A binder for this site on the bacterial 50S ribosomal protein L7/L12 faced a mixed chemical problem. Helices, strands and loops presented nonpolar side chains alongside charged groups and exposed backbone, and any polar group that loses its water on binding needs a new partner.

The target had this sequence: MSDDNLLQIQELIDSSMSSLKTASSLLREVTGISDSSKERLATKAGSLGMSAYSGGDAKVVEGIFDGQNMVDSLGQTYPIPANYASKSKLVEGDGMKLTITDEGKFIYKQIAPIERRTMIGVLIQEDGQYKVLAEGKAYRLLLASVTFYRAEVGDQVTIIVPKNGQAIWGSVEAVIPKHLAEAAAKASLDPDHPEKSSRFRSKKGEDGELSPKLD

The starting design was a 92-residue minibinder: SREMEELFRAFQELRRRLPGAKVSLNLEEQPDLGPFVGIAVMAERNGRRQWMTQDVSRRNAEAFLRELRRRFGLTEEEFQRLRRALERLLRQ

Structure prediction before any mutation:
Amino acid sequence: MSDDNLLQIQELIDSSMSSLKTASSLLREVTGISDSSKERLATKAGSLGMSAYSGGDAKVVEGIFDGQNMVDSLGQTYPIPANYASKSKLVEGDGMKLTITDEGKFIYKQIAPIERRTMIGVLIQEDGQYKVLAEGKAYRLLLASVTFYRAEVGDQVTIIVPKNGQAIWGSVEAVIPKHLAEAAAKASLDPDHPEKSSRFRSKKGEDGELSPKLD
Amino acid sequence: SREMEELFRAFQELRRRLPGAKVSLNLEEQPDLGPFVGIAVMAERNGRRQWMTQDVSRRNAEAFLRELRRRFGLTEEEFQRLRRALERLLRQ
Repeated sequence: MSDDNLLQIQELIDSSMSSLKTASSLLREVTGISDSSKERLATKAGSLGMSAYSGGDAKVVEGIFDGQNMVDSLGQTYPIPANYASKSKLVEGDGMKLTITDEGKFIYKQIAPIERRTMIGVLIQEDGQYKVLAEGKAYRLLLASVTFYRAEVGDQVTIIVPKNGQAIWGSVEAVIPKHLAEAAAKASLDPDHPEKSSRFRSKKGEDGELSPKLD
Repeated sequence: SREMEELFRAFQELRRRLPGAKVSLNLEEQPDLGPFVGIAVMAERNGRRQWMTQDVSRRNAEAFLRELRRRFGLTEEEFQRLRRALERLLRQ
């Protein structure tokens, strides 16, 4: 009873949330009210001369990666598979080209990468959303990136963000498990035992465990 | 792959009813997690543009198909064709 009822309740909740998201999107389309970040990206795409055109047997649309999808100069959103965005390490603000074939296939290509910088932070989770807390700000991560790297809350995560300007999303570059990051930090703070065990380059140098030996 | 082409063709069949339907598929295979496919689909329905994107595995394929059906008004034939293609791709 309780497990079956809980599953039914969860399914109803999920369905209701999906319906509300759909209704919100439809309302925005009918009223013409768009969110401010989407409007800013559309304006940026327009100022960069991004357009749509026909190229042979395909239609081409240019736009800007918003951290999840592409937005064109008219404010229209084109969906990008999350695992593609994650593996390609797309960064919020990247210029993108979408080719739509006669058969209805979307083909994305990065055409104008934005200047980037890296940041190191700690993986956290808020309201079901994975984020990296870095330099006093929390950056959203694609779930596909967390899954790919098998990241866990508390792990050290290197993210890539735009070099200039504000960003909501960070693209995952690397993940270091919490215990390894803590071990490395201890070794760095104790210069007398930075790598006491000599594990780095020994015959048993495995995956580089640090065995700081303060005792 | 053959299974990816089959899935693409199953989505392409939506164009009979939704002429502007478009899809992007990105298959990923991980040794520990098995296969999953990133799906991004867009179409017009009732004069309005709708889209959906999700990473789909065996675990969430049924839920994905129900949401896709709700959003794009899939017929039973379309639903079952997509279900079969996903099961083959995800080794159901």

All structures and binding outcomes described here were estimated by computation, and none was measured. Each candidate carried one substitution in the binder and was compared with the incumbent, the best design up to that point.

Against the starting design, T53R was predicted to make a far poorer binder. T53, on the binder's third strand, had formed a hydrogen bond to the backbone of target I80, and with arginine there the complex could not be modelled reliably. A residue as short as threonine can reach the opposing backbone only if the chains lie close together, so a long, charged side chain probably had too little room. The starting design remained the incumbent.

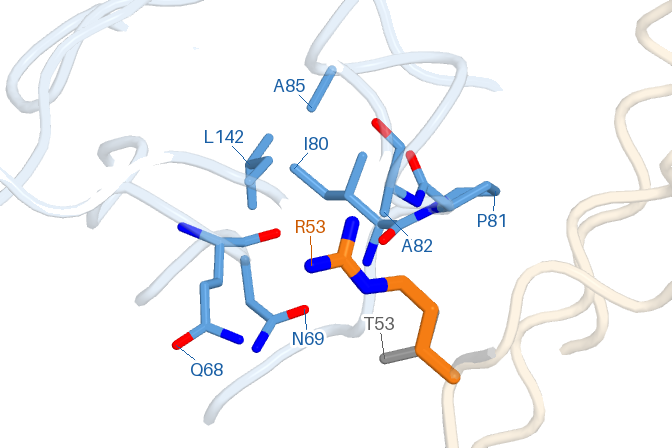
T53R is shown with the variant laid onto the earlier design's pose, the old side chain in gray, the new in orange, and target residues including N69, I80, P81 and A82 in blue. Here and below, any dashes link polar atoms that lie close in one sampled model; the text follows the consensus of the predictions, so the two can differ.

K22A yielded a binder expected to grip the target more firmly than the incumbent did. On the first strand, lysine had lain against target I100, G104 and F106, while alanine kept G104 and F106 and gave up I100. Elsewhere, binder R15 settled against target E103 and G104, and binder S24 met target Y108 but lost its hydrogen bond to the F106 backbone. A methyl group may have let the binder sit more comfortably against this largely nonpolar patch, with no charge to accommodate. K22A was carried forward.

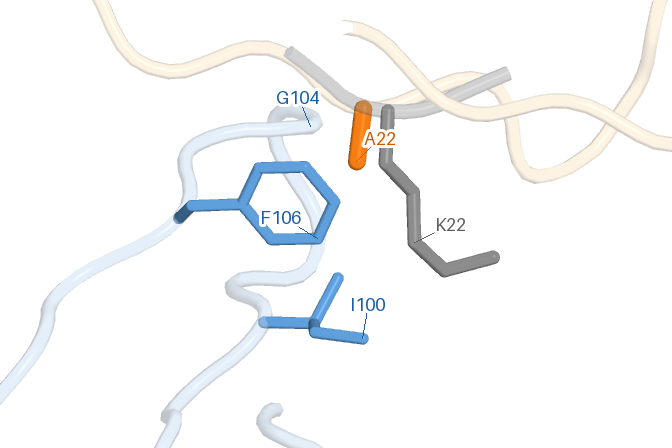
K22A is shown with target I100, G104 and F106.

With S24F, predicted binding went up. Serine, further along the first strand, had touched target P81, F106 and Y108, whereas phenylalanine lay among P81, Y84 and F106. Proline and aromatic rings offer broad nonpolar faces, which a phenyl ring probably covered better than a small hydroxyl-bearing side chain could. Binder T53 exchanged its hydrogen bond to target I80 for packing against P79, which binder M42 no longer touched, and binder Q54 and D55 gained contact with target S15 and A82, respectively. The incumbent now carried K22A and S24F.

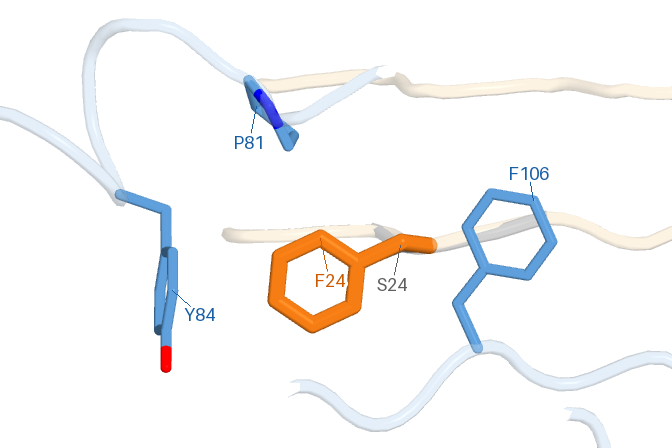
S24F is shown with target P81, Y84 and F106, with the old binder laid onto the new pose.

For G38Y, the computed call was that binding fell sharply. G38, on the second strand, had only grazed target P81 and N83, and the tyrosine candidate had no dependable bound arrangement. Sparse contact at a glycine does not imply an empty pocket. Here the absence of a side chain may have been what allowed the binder's sheet to approach the target loop, and the glycine was kept.

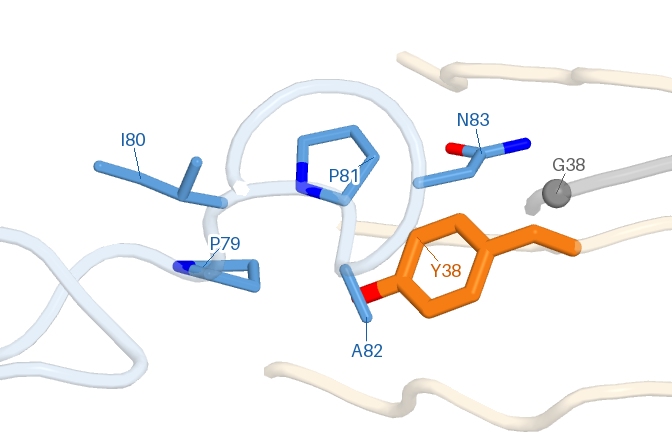
G38Y is shown beside the target stretch from P79 to N83.

Against the incumbent, F36H was predicted to leave binding about unchanged. Both phenylalanine and histidine at this second-strand position made only marginal contact with target N83. Exchanging a nonpolar ring for a smaller, more polar one apparently mattered little where so little of it met the target. A tie did not displace the incumbent, so F36 stayed.

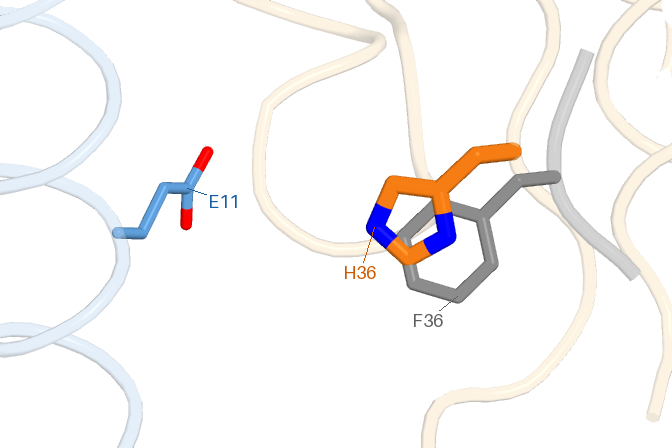
F36H is shown with target E11.

A22R gave a binder modelled as holding the target far less firmly. Arginine kept alanine's contacts with target G104 and F106 and also reached I100, much as the original lysine had. Meanwhile, binder Q54 came away from target S15, binder S57 lost its hydrogen bond to target E11, and binder R59 stopped packing against target Q8. A long, positive side chain here may have disturbed the seating of the whole binder, even while touching more of the target locally. The candidate was set aside.

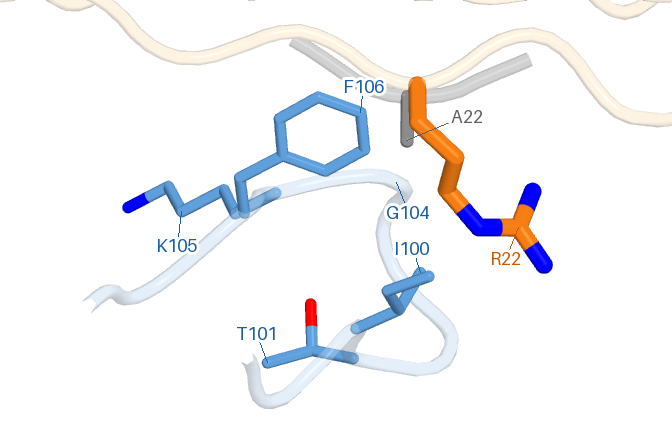
A22R is shown with target I100, T101, G104, K105 and F106.

With A40V, predicted binding dropped steeply. At this second-strand position, valine touched the same target residues as alanine: P79, P81 and F106. The losses appeared elsewhere, in the packing of binder N26, W51 and Q54 against target N83, T77 and S15, respectively. Alanine probably already filled the available space, so that valine, which branches right next to the backbone, propped the surfaces apart. A40 was retained.

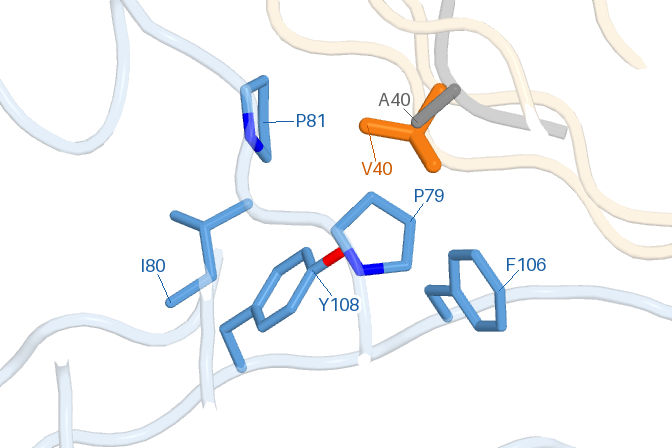
A40V is shown among target P79, I80, P81, F106 and Y108.

The prediction for A22K was that binding was down by a wide margin. Alanine had rested against target G104 and F106, and restoring lysine left no trustworthy model of the complex. Lysine had been accommodated in the starting design, so its cost may have depended on the phenylalanine now at binder position 24. The direction nevertheless agreed with K22A and A22R, with alanine outranking the long, positive side chain each time, and the incumbent stood.

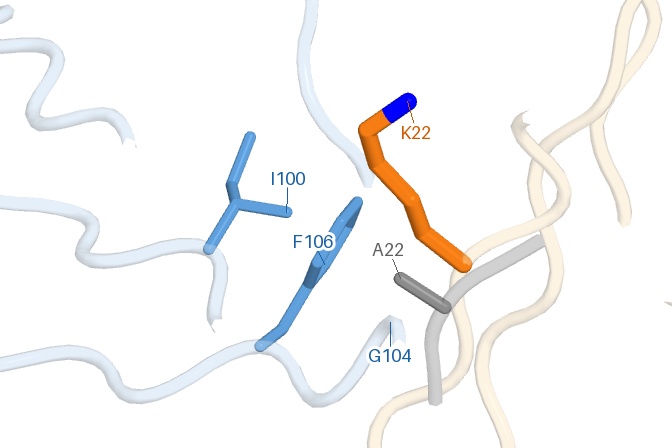
A22K is shown with target I100, G104 and F106.

R49L was predicted to leave the binder about as good as the incumbent. On the third strand, arginine had made a salt bridge with target E29 and a hydrogen bond to the T77 backbone, whereas leucine lay against Q76 and Y78. Binder M42 gained contact with target I100, while binder Q54 lost its packing against target S15 and binder S57 its hydrogen bond to target E11. New nonpolar contact may have offset the polar losses, particularly as water competes well for exposed charges. R49 stayed in place.

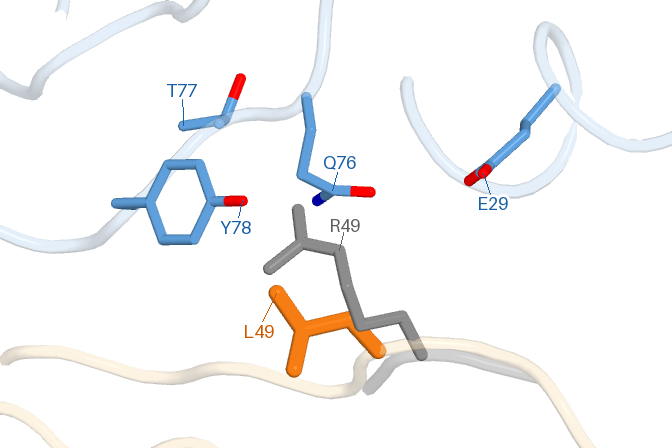
R49L is shown with target E29, Q76, T77 and Y78.

I39V produced a binder expected to hold on about as firmly as the incumbent. Isoleucine and valine alike only brushed target P81. Side chains alternate between the faces of a strand, so the residue between binder G38 and A40 probably pointed mostly away from the target, where trimming a carbon would have had little effect on the interface. The substitution was not adopted.

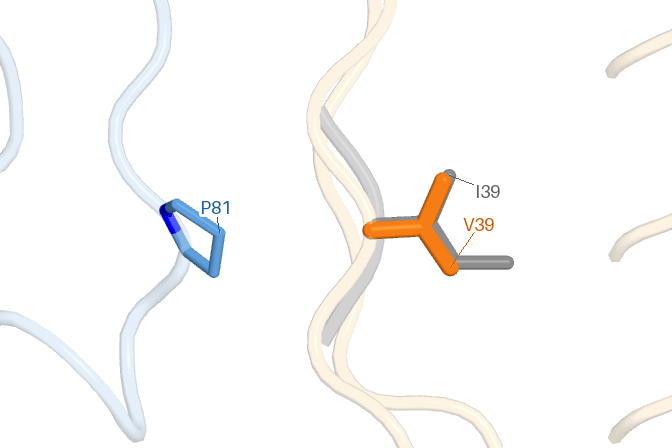
I39V is shown with target P81.

With M42S, computed binding went down. Methionine, on the second strand, had spanned target Y78 and F106, but serine reached only F106. Packing was also lost between binder N26 and target Y84, and between binder Q54 and target S15. A flexible, nonpolar methionine can mould itself to aromatic rings, and serine was probably too short and too polar to do that job. The incumbent kept M42.

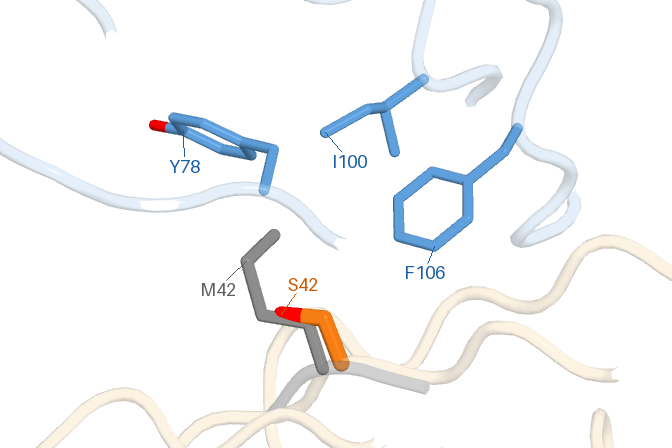
M42S is shown with target Y78, I100 and F106.

For N60Y, the call was that predicted binding was essentially flat. N60, in a binder loop, had skimmed target E11, L12 and S15, and tyrosine found no consistent partner on the target. Binder Q54 again lost its packing against target S15. A large aromatic side chain seemingly offered nothing without a surface to settle on, and the incumbent was unchanged.

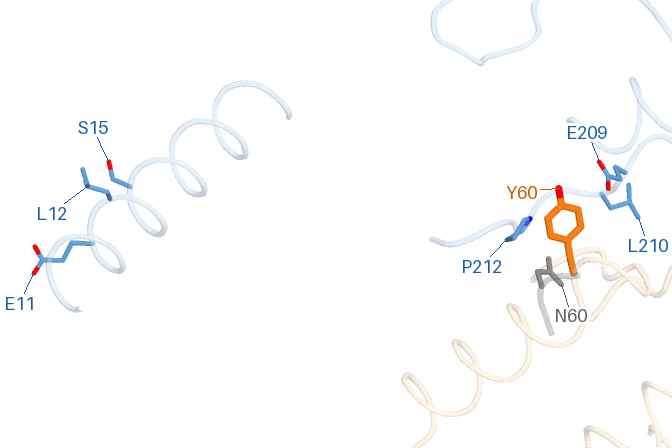
N60Y is shown with target residues including E11, L12 and S15.

Compared with the incumbent, Q12Y was predicted to make the binder neither clearly better nor clearly poorer. Glutamine, on the first helix, had formed a hydrogen bond to the backbone of target E103, and tyrosine leaned against that residue instead. The two kinds of contact appeared to be of similar worth here, and Q12 was retained.

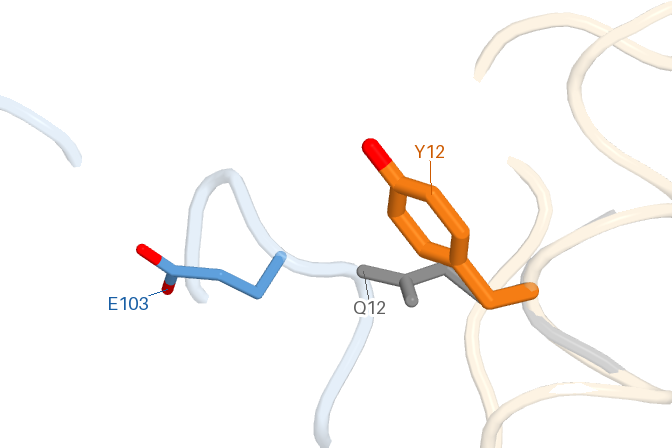
Q12Y is shown with target E103.

V23M yielded a binder whose modelled grip about matched the incumbent's. Both residues joined the binder's first strand to target G104 and F106 through backbone-to-backbone hydrogen bonds, which probably explained why the side chain could vary. Packing between binder Q54 and target S15 disappeared once more. Because it vanished in ties as well as in setbacks, that contact was a poor explanation for any of the declines. V23 stayed.

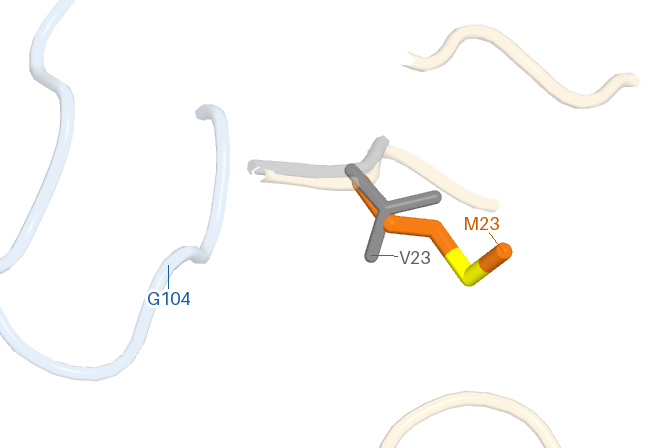
V23M is shown with target G104, with the old binder laid onto the new pose.

With F8Q, predicted binding stayed roughly where it was. Phenylalanine, on the first helix, had rested against target E103, G104 and K105, while glutamine scarcely reached G104 and K105. Binder Q12 gained packing against target E103, which may have compensated, although the contacts did not fully explain why the ring was dispensable. The substitution was not carried forward.

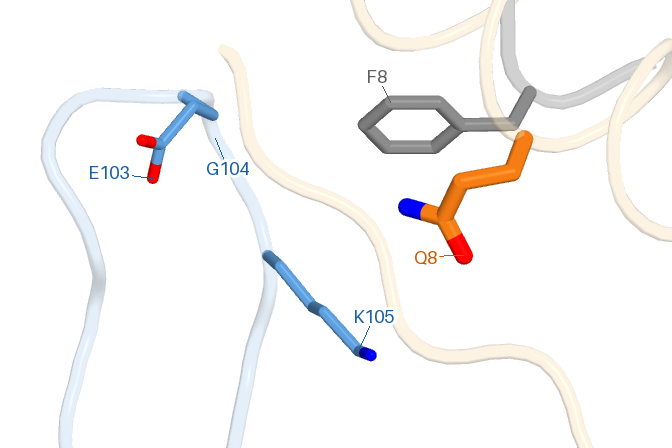
F8Q is shown with target E103, G104 and K105.

The best design of the series combined K22A and S24F. It had a confidently modelled interface and ranked far above the start in predicted binding.

Its sequence was: SREMEELFRAFQELRRRLPGAAVFLNLEEQPDLGPFVGIAVMAERNGRRQWMTQDVSRRNAEAFLRELRRRFGLTEEEFQRLRRALERLLRQ

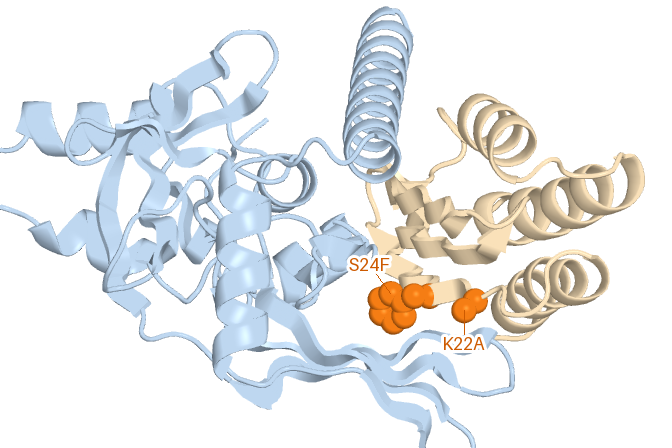
The whole final complex is shown with the target in pale blue, the binder in pale orange and the side chains that differ from the start as orange spheres.

Taken together, the predictions favored a binder that paired its first strand with the backbone of target G104 and F106 and laid its sheet closely over target P79 to N83. Side-chain size appeared to matter most in this central region. On the binder, the preferred residues were a small alanine at position 22, an aromatic ring at 24 to meet target P81, Y84 and F106, and a long nonpolar side chain at 42 to reach target Y78 and F106. Compact residues were favored at binder G38, A40 and T53.

Around that center, binder N26 and D55 formed hydrogen bonds with target N83, binder W51 lay against target T22, L26, T77 and P79, and binder D32 and R59 made salt bridges with target R150 and E11, respectively. None of these was substituted, so their individual worth remained untested. Binder positions 8, 12, 23, 36, 39, 49 and 60 each tolerated the one alternative tried, with no clear gain. What the predictions disfavored in the binder was a long, positive side chain at 22 or 53, added bulk at 38 or 40, and a short, polar replacement for M42.